# Edits to a minibinder against bacterial RteC

The target is the bacterial protein RteC.

Target sequence: MQLLELKIRYPASFLNTEERSFKSDLYVIPKAKGLGIIGLAELIISIFLSQEIKDQNGRPASLKQLARSFEYIFNCDFGSIYDKQAEVYNRKSCNLTKSLDFLRGVLEQSKKSRDKKKMK

Starting binder sequence: SRLRRKFEEVLAMAREYDENDVEFTQGLLRELEELLAIVEQSEAAGADPDEVAFIRQFAQTLHLDAEAELSN

This is the structural model for those sequences.
Amino acid sequence: MQLLELKIRYPASFLNTEERSFKSDLYVIPKAKGLGIIGLAELIISIFLSQEIKDQNGRPASLKQLARSFEYIFNCDFGSIYDKQAEVYNRKSCNLTKSLDFLRGVLEQSKKSRDKKKMK
Amino acid sequence: SRLRRKFEEVLAMAREYDENDVEFTQGLLRELEELLAIVEQSEAAGADPDEVAFIRQFAQTLHLDAEAELSN
Repeated sequence: MQLLELKIRYPASFLNTEERSFKSDLYVIPKAKGLGIIGLAELIISIFLSQEIKDQNGRPASLKQLARSFEYIFNCDFGSIYDKQAEVYNRKSCNLTKSLDFLRGVLEQSKKSRDKKKMK
Repeated sequence: SRLRRKFEEVLAMAREYDENDVEFTQGLLRELEELLAIVEQSEAAGADPDEVAFIRQFAQTLHLDAEAELSN
């Protein structure tokens, strides 16, 4: 298969090196109350279970692949995502989704504030 | 307890999990199936329902991940 045909069929795989060498300067703050390392692990598990994120072969992304991607984006280190997975599931039932609930609340409050500003 | 001890063994194995190692992945699946059997036995014997629930969820989720890796 010629290189040009691969680029047409799988364009993301042939992006130039400079575009693919994006480097994030983001980080998780040390005392995050809602979205620390374990909160990101909760998101990763939820995203994995949704089966909505795919790799180039159309297969669901693995827990490890998602964890490595988040470490790249946020310059953080889960150590073992499986340790974090165990920690998430060891939560009491009322706390299982505490980081998801935090994010939902943040979004809902933002919409509420924006709607008040639109009122006369 | 036997449930906690097996869980810790499987977690230690998961820390070393290399999805490119087919034999390791097959071994992990067997250990997860054994862990799930112990979960059922422990639940029937009246083990702490919170402990049973979290270990079951951990094992089922990891089993799903490992099965998916074998089909790659």

Every structure and binding outcome here comes from computational prediction, and none has been measured.

1. What happens with E to A at position 69, in the binder's third helix? Computed binding goes up sharply, and the variant replaces the starting design as the current lead. E69 only grazes target S62, and alanine makes no lasting contact. Elsewhere, binder E19 trades a salt bridge with target K64 for a hydrogen bond to target S62. The gain may come from removing a poorly placed charge, or from alanine's strong preference for helices.

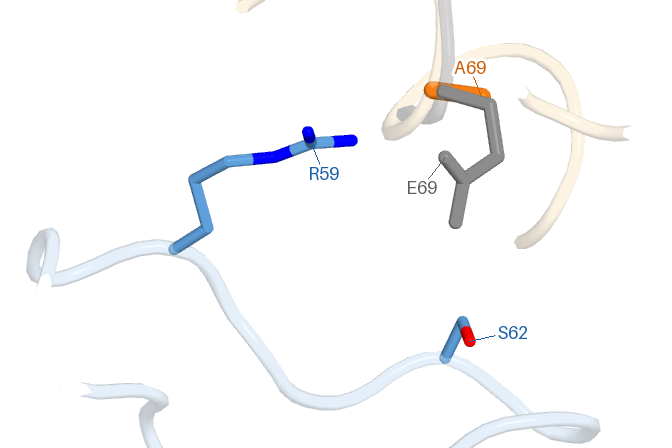
E to A at position 69 is shown with target R59 and S62, with the old side chain gray, the new one orange and target residues blue. Only one of the repeated predictions is pictured each time, with dashes for its possible hydrogen bonds; only those that persist from model to model count as bonds in the text.

2. How does R to E at position 15, in the first helix, affect the design? It is predicted to bind far more weakly, so the current lead stays. R15 lies against target D83 and forms a salt bridge with it, while the glutamate variant cannot be placed reliably on the target. Reversing the charge probably turns that attraction into repulsion.

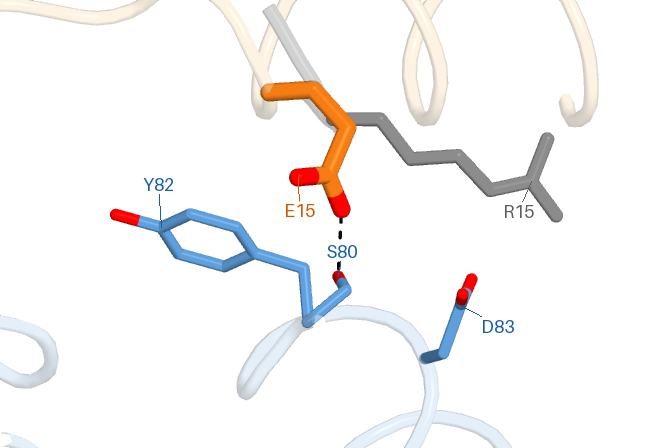
R to E at position 15 is shown with target S80, Y82 and D83.

3. What about N to E at position 72, the binder's last residue? The predicted effect is strongly negative, and the edit is dropped. N72 rests against target R59, whereas glutamate hardly reaches it. An acid might be expected to pair with that arginine, but no salt bridge appears. The lost contact may contribute, though it does not readily explain so large a drop.

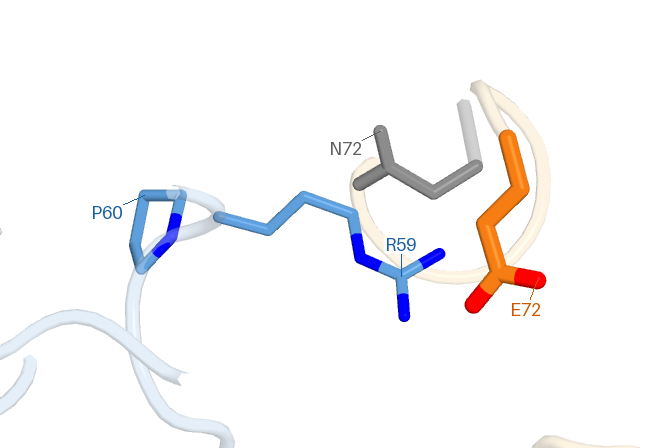
N to E at position 72 is shown with target R59 and P60.

4. What comes of D to V at position 65, in the third helix? Predicted binding is much weaker, and aspartate stays. D65 sits against target F48 and L63 and hydrogen bonds to the backbone of L63. With valine, the prediction settles on no dependable arrangement. Valine's side chain cannot make that bond, which suggests that the aspartate is a polar anchor despite its nonpolar neighbors.

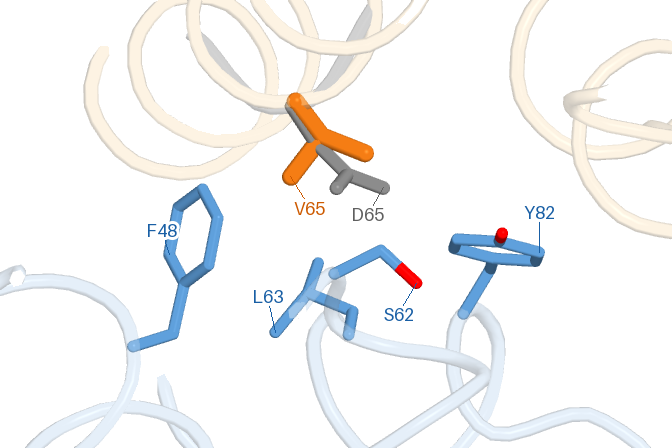
D to V at position 65 is shown with target F48, S62, L63 and Y82, with the variant laid onto the earlier design's pose.

5. How does Q to L at position 57, also in the third helix, fare? It is predicted to weaken binding and is set aside. Both side chains touch target Y89, but with leucine, binder F54 loses its contact with target A86. Glutamine's polar tip may suit this spot better, although the contacts at position 57 itself show no difference.

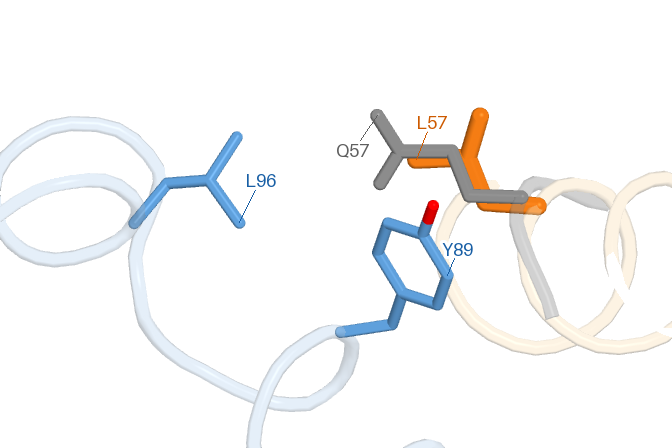
Q to L at position 57 is shown with target Y89 and L96.

6. What does A to I at position 68, late in the third helix, do? The variant is predicted to bind more tightly and becomes the current lead. Alanine just brushes target R59, while isoleucine reaches target F48 and P60. The larger branched side chain appears to cover nonpolar surface on those two rings that a methyl group leaves open.

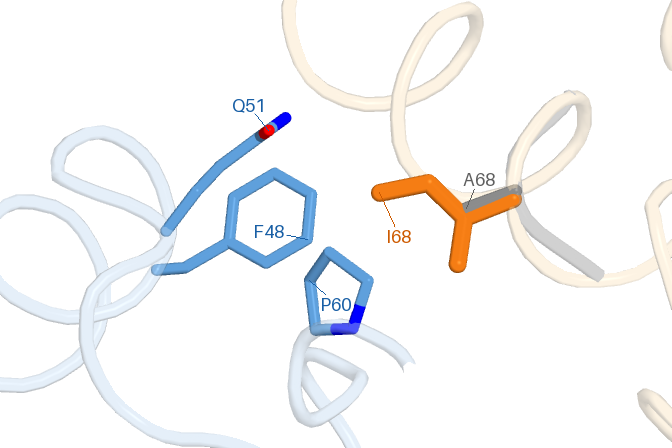
A to I at position 68 is shown with target F48, Q51 and P60.

7. What follows from L to W at position 62, midway along the third helix? Computed binding goes down steeply, so leucine remains. L62 nestles against target Y82, and the tryptophan variant has no trustworthy placement. The likely cause is that a rigid double ring is too bulky for the space beside the tyrosine.

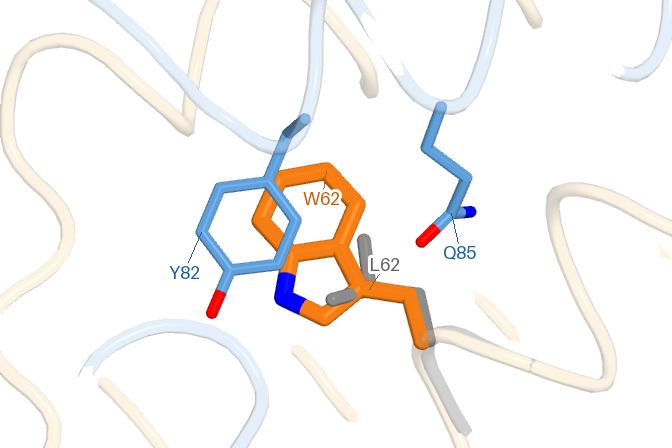
L to W at position 62 is shown with target Y82 and Q85.

8. How does the design respond to F to R at position 54, early in the third helix? The predicted effect is negative, and the current lead is unchanged. F54 lies across target A86, Y89 and N90. Arginine keeps the contacts with Y89 and N90 and adds a hydrogen bond to N90, but leaves A86. The new bond apparently does not repay the cost of putting a charge where a nonpolar ring sat.

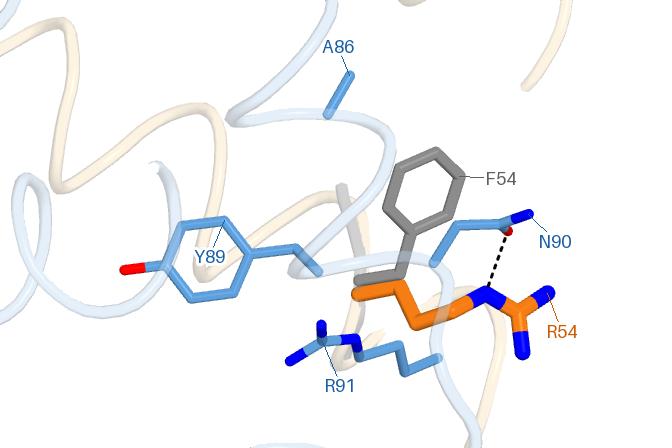
F to R at position 54 is shown with target A86, Y89, N90 and R91.

9. What is the effect of F to W at position 58, one helical turn further along? It is predicted to strengthen binding, and the edit is carried forward in the current lead. Like phenylalanine, tryptophan contacts target Q85 and A86 and hydrogen bonds to Q85 through its own backbone. It also bonds to the backbone of target Y82, using a ring NH that phenylalanine lacks. This addition plausibly outweighs the loss of a hydrogen bond between binder N72 and target R59.

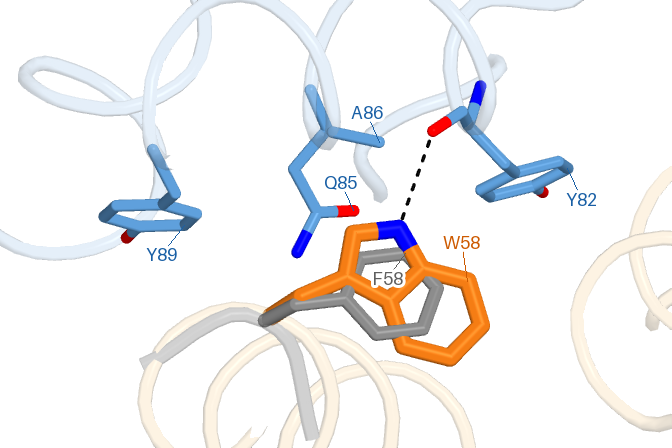
F to W at position 58 is shown with target Y82, Q85, A86 and Y89.

10. What happens with Y to D at position 17, in the loop after the first helix? Predicted binding is weaker, and tyrosine is kept. Either residue hydrogen bonds through its backbone to target K64, but aspartate replaces the ring's contact with target Y82 with a hydrogen bond. Binder E19 gains a contact with target K64 and a salt bridge with target R68, while binder I68 loses a backbone hydrogen bond to target R59. The added polar links seem a poor exchange for an aromatic ring against Y82.

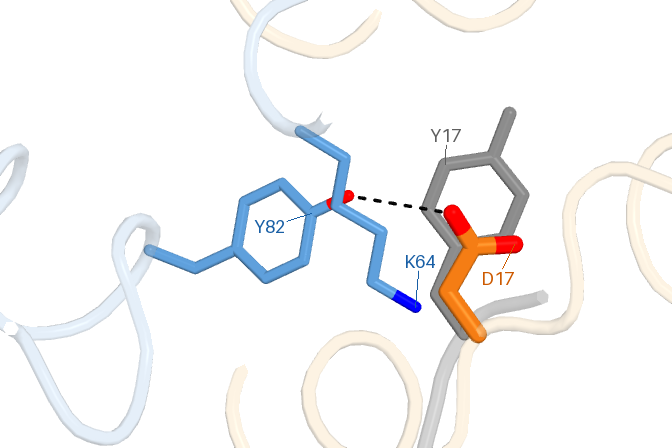
Y to D at position 17 is shown with target K64 and Y82.

11. How does A to W at position 14, in the first helix, turn out? The variant is predicted to bind far more weakly and is discarded. The methyl group of A14 sits against target Y82, and with tryptophan there the binder's position becomes uncertain. As in round 7, a bulky replacement probably crowds a close fit around that tyrosine.

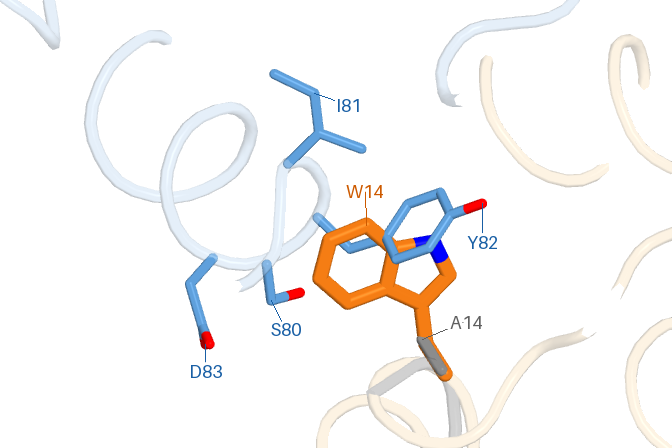
A to W at position 14 is shown with target S80, I81, Y82 and D83, with the variant laid onto the earlier design's pose.

12. What does T to L at position 61, in the middle of the third helix, bring? Computed binding goes down, and threonine stays. T61 touches target F48, Q85 and Y89 and hydrogen bonds to Y89. Leucine keeps those neighbors and also reaches target I45, L49 and L63, but gives up the hydrogen bond. The backbone bond from binder I68 to target R59 goes too. Wider nonpolar contact seems to be worth less here than a compact side chain with a well-placed hydroxyl.

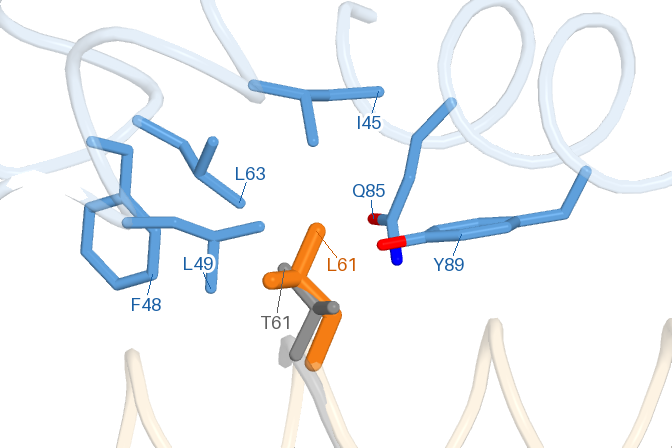
T to L at position 61 is shown with target I45, F48, L49, L63, Q85 and Y89.

13. What about L to R at position 64, in the same helix? The predicted effect is large and negative, so the current lead stands. Both residues meet target F48, but the surrounding contacts shift. Binder D65 leaves F48, touches target S62 and hydrogen bonds to target Y82, while binder L11 parts from Y82. Binder E19 swaps its hydrogen bond to S62 for contact with target K64. A charge on the nonpolar patch around F48 may unsettle the way the whole binder sits.

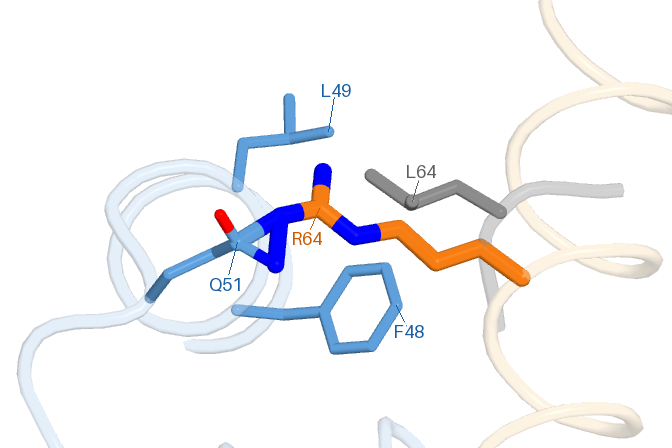
L to R at position 64 is shown with target F48, L49 and Q51.

14. How does F to M at position 54, in the third helix, compare with the current lead? Predicted binding is about the same, and the edit is not adopted. Methionine holds on to target Y89 and N90 but not A86. Binder T61 no longer presses against Y89, and binder I68 loses its backbone bond to target R59. A long, flexible nonpolar side chain appears able to stand in for the ring despite these losses.

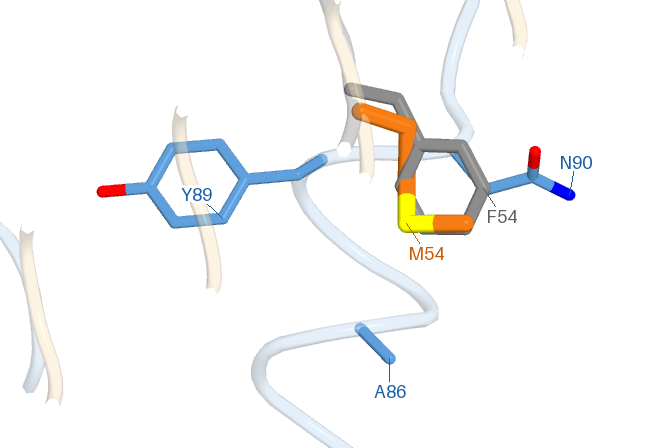
F to M at position 54 is shown with target A86, Y89 and N90.

15. What results from F to L at position 54? Computed binding holds roughly level, so phenylalanine stays. Leucine touches target A86, Y89 and N90, just as the ring does, with the same losses at binder T61 and I68 as in round 14. This suggests that the position does not need to be aromatic.

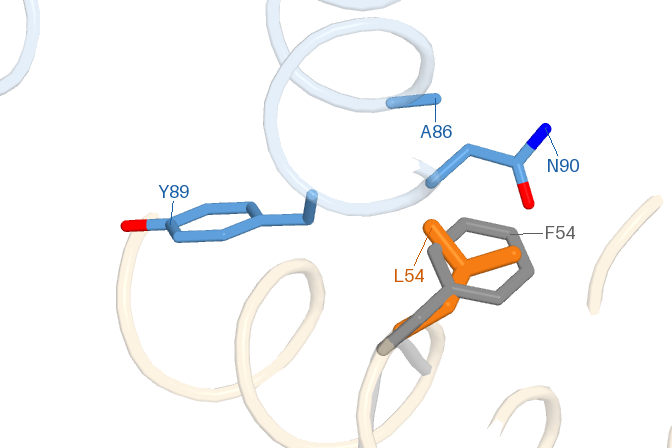
F to L at position 54 is shown with target A86, Y89 and N90.

16. How does F to V at position 54 fare? It is predicted to weaken binding and is not kept. Valine contacts target Y89 and N90 but misses A86, and binder T61 loses its close fit against Y89. Methionine gives up these same contacts at no clear cost, so they cannot explain the result alone. Valine's shorter reach and poorer fit to a helical backbone are possible reasons.

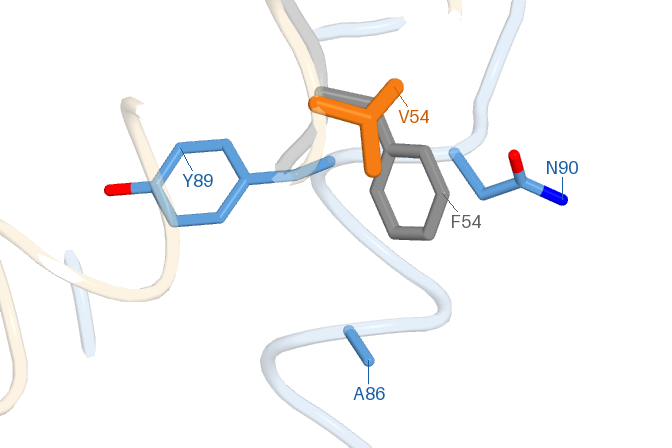
F to V at position 54 is shown with target A86, Y89 and N90.

17. What does F to D at position 54 do? The variant is predicted to bind more weakly, leaving the current lead in place. Aspartate touches only target Y89, losing A86 and N90, and the losses at binder T61 and I68 from round 14 recur. A short, charged side chain probably covers this surface poorly, in keeping with the preference for sizeable nonpolar residues across the other rounds at this position.

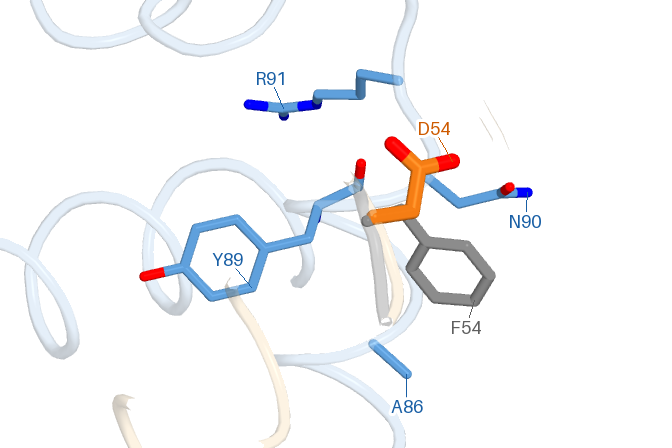
F to D at position 54 is shown with target A86, Y89, N90 and R91.

The best design overall comes from round 9 and combines E to A at position 69, A to I at position 68 and F to W at position 58. It is predicted to bind far more tightly than the starting design, and its interface is modelled with confidence.

Final binder sequence: SRLRRKFEEVLAMAREYDENDVEFTQGLLRELEELLAIVEQSEAAGADPDEVAFIRQWAQTLHLDAEIALSN

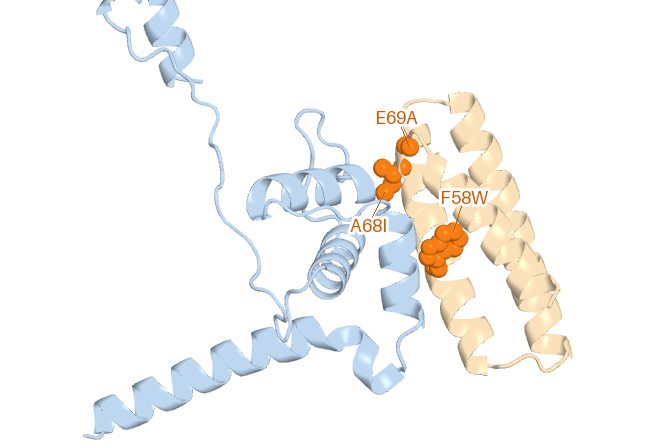
The whole final complex is shown with the target pale blue, the binder pale orange and the side chains that differ from the start as orange spheres.

What does RteC want from a binder? The predictions favor an interface carried mainly by the binder's third helix, with the first helix and the loop after it helping to surround target Y82. Around that tyrosine they favor the binder's small A14, aromatic Y17 and medium-sized L62, with L11 also in contact. Binder W58 adds a hydrogen bond to the tyrosine's backbone, and binder R15 supplies a positive charge for target D83.

At target F48, the predictions favor nonpolar side chains, namely binder L64 and I68. Beside target Y89 and N90, they favor a sizeable nonpolar residue at binder position 54, where F, M and L do about equally well. Polar binder residues have their places too: T61 and Q57 at target Y89, D65 at the backbone of target L63, and N72 beside target R59. At binder position 69, alanine is much preferred to glutamate.

The binder edits to avoid, according to the predictions, are tryptophan at 14 or 62, an acid at 15, 17 or 72, arginine at 64, a charged residue or valine at 54, and the nonpolar replacements tried at 57, 61 and 65. An extra contact or hydrogen bond does not ensure stronger predicted binding, and the favored additions are those that preserve the main interactions a position already makes.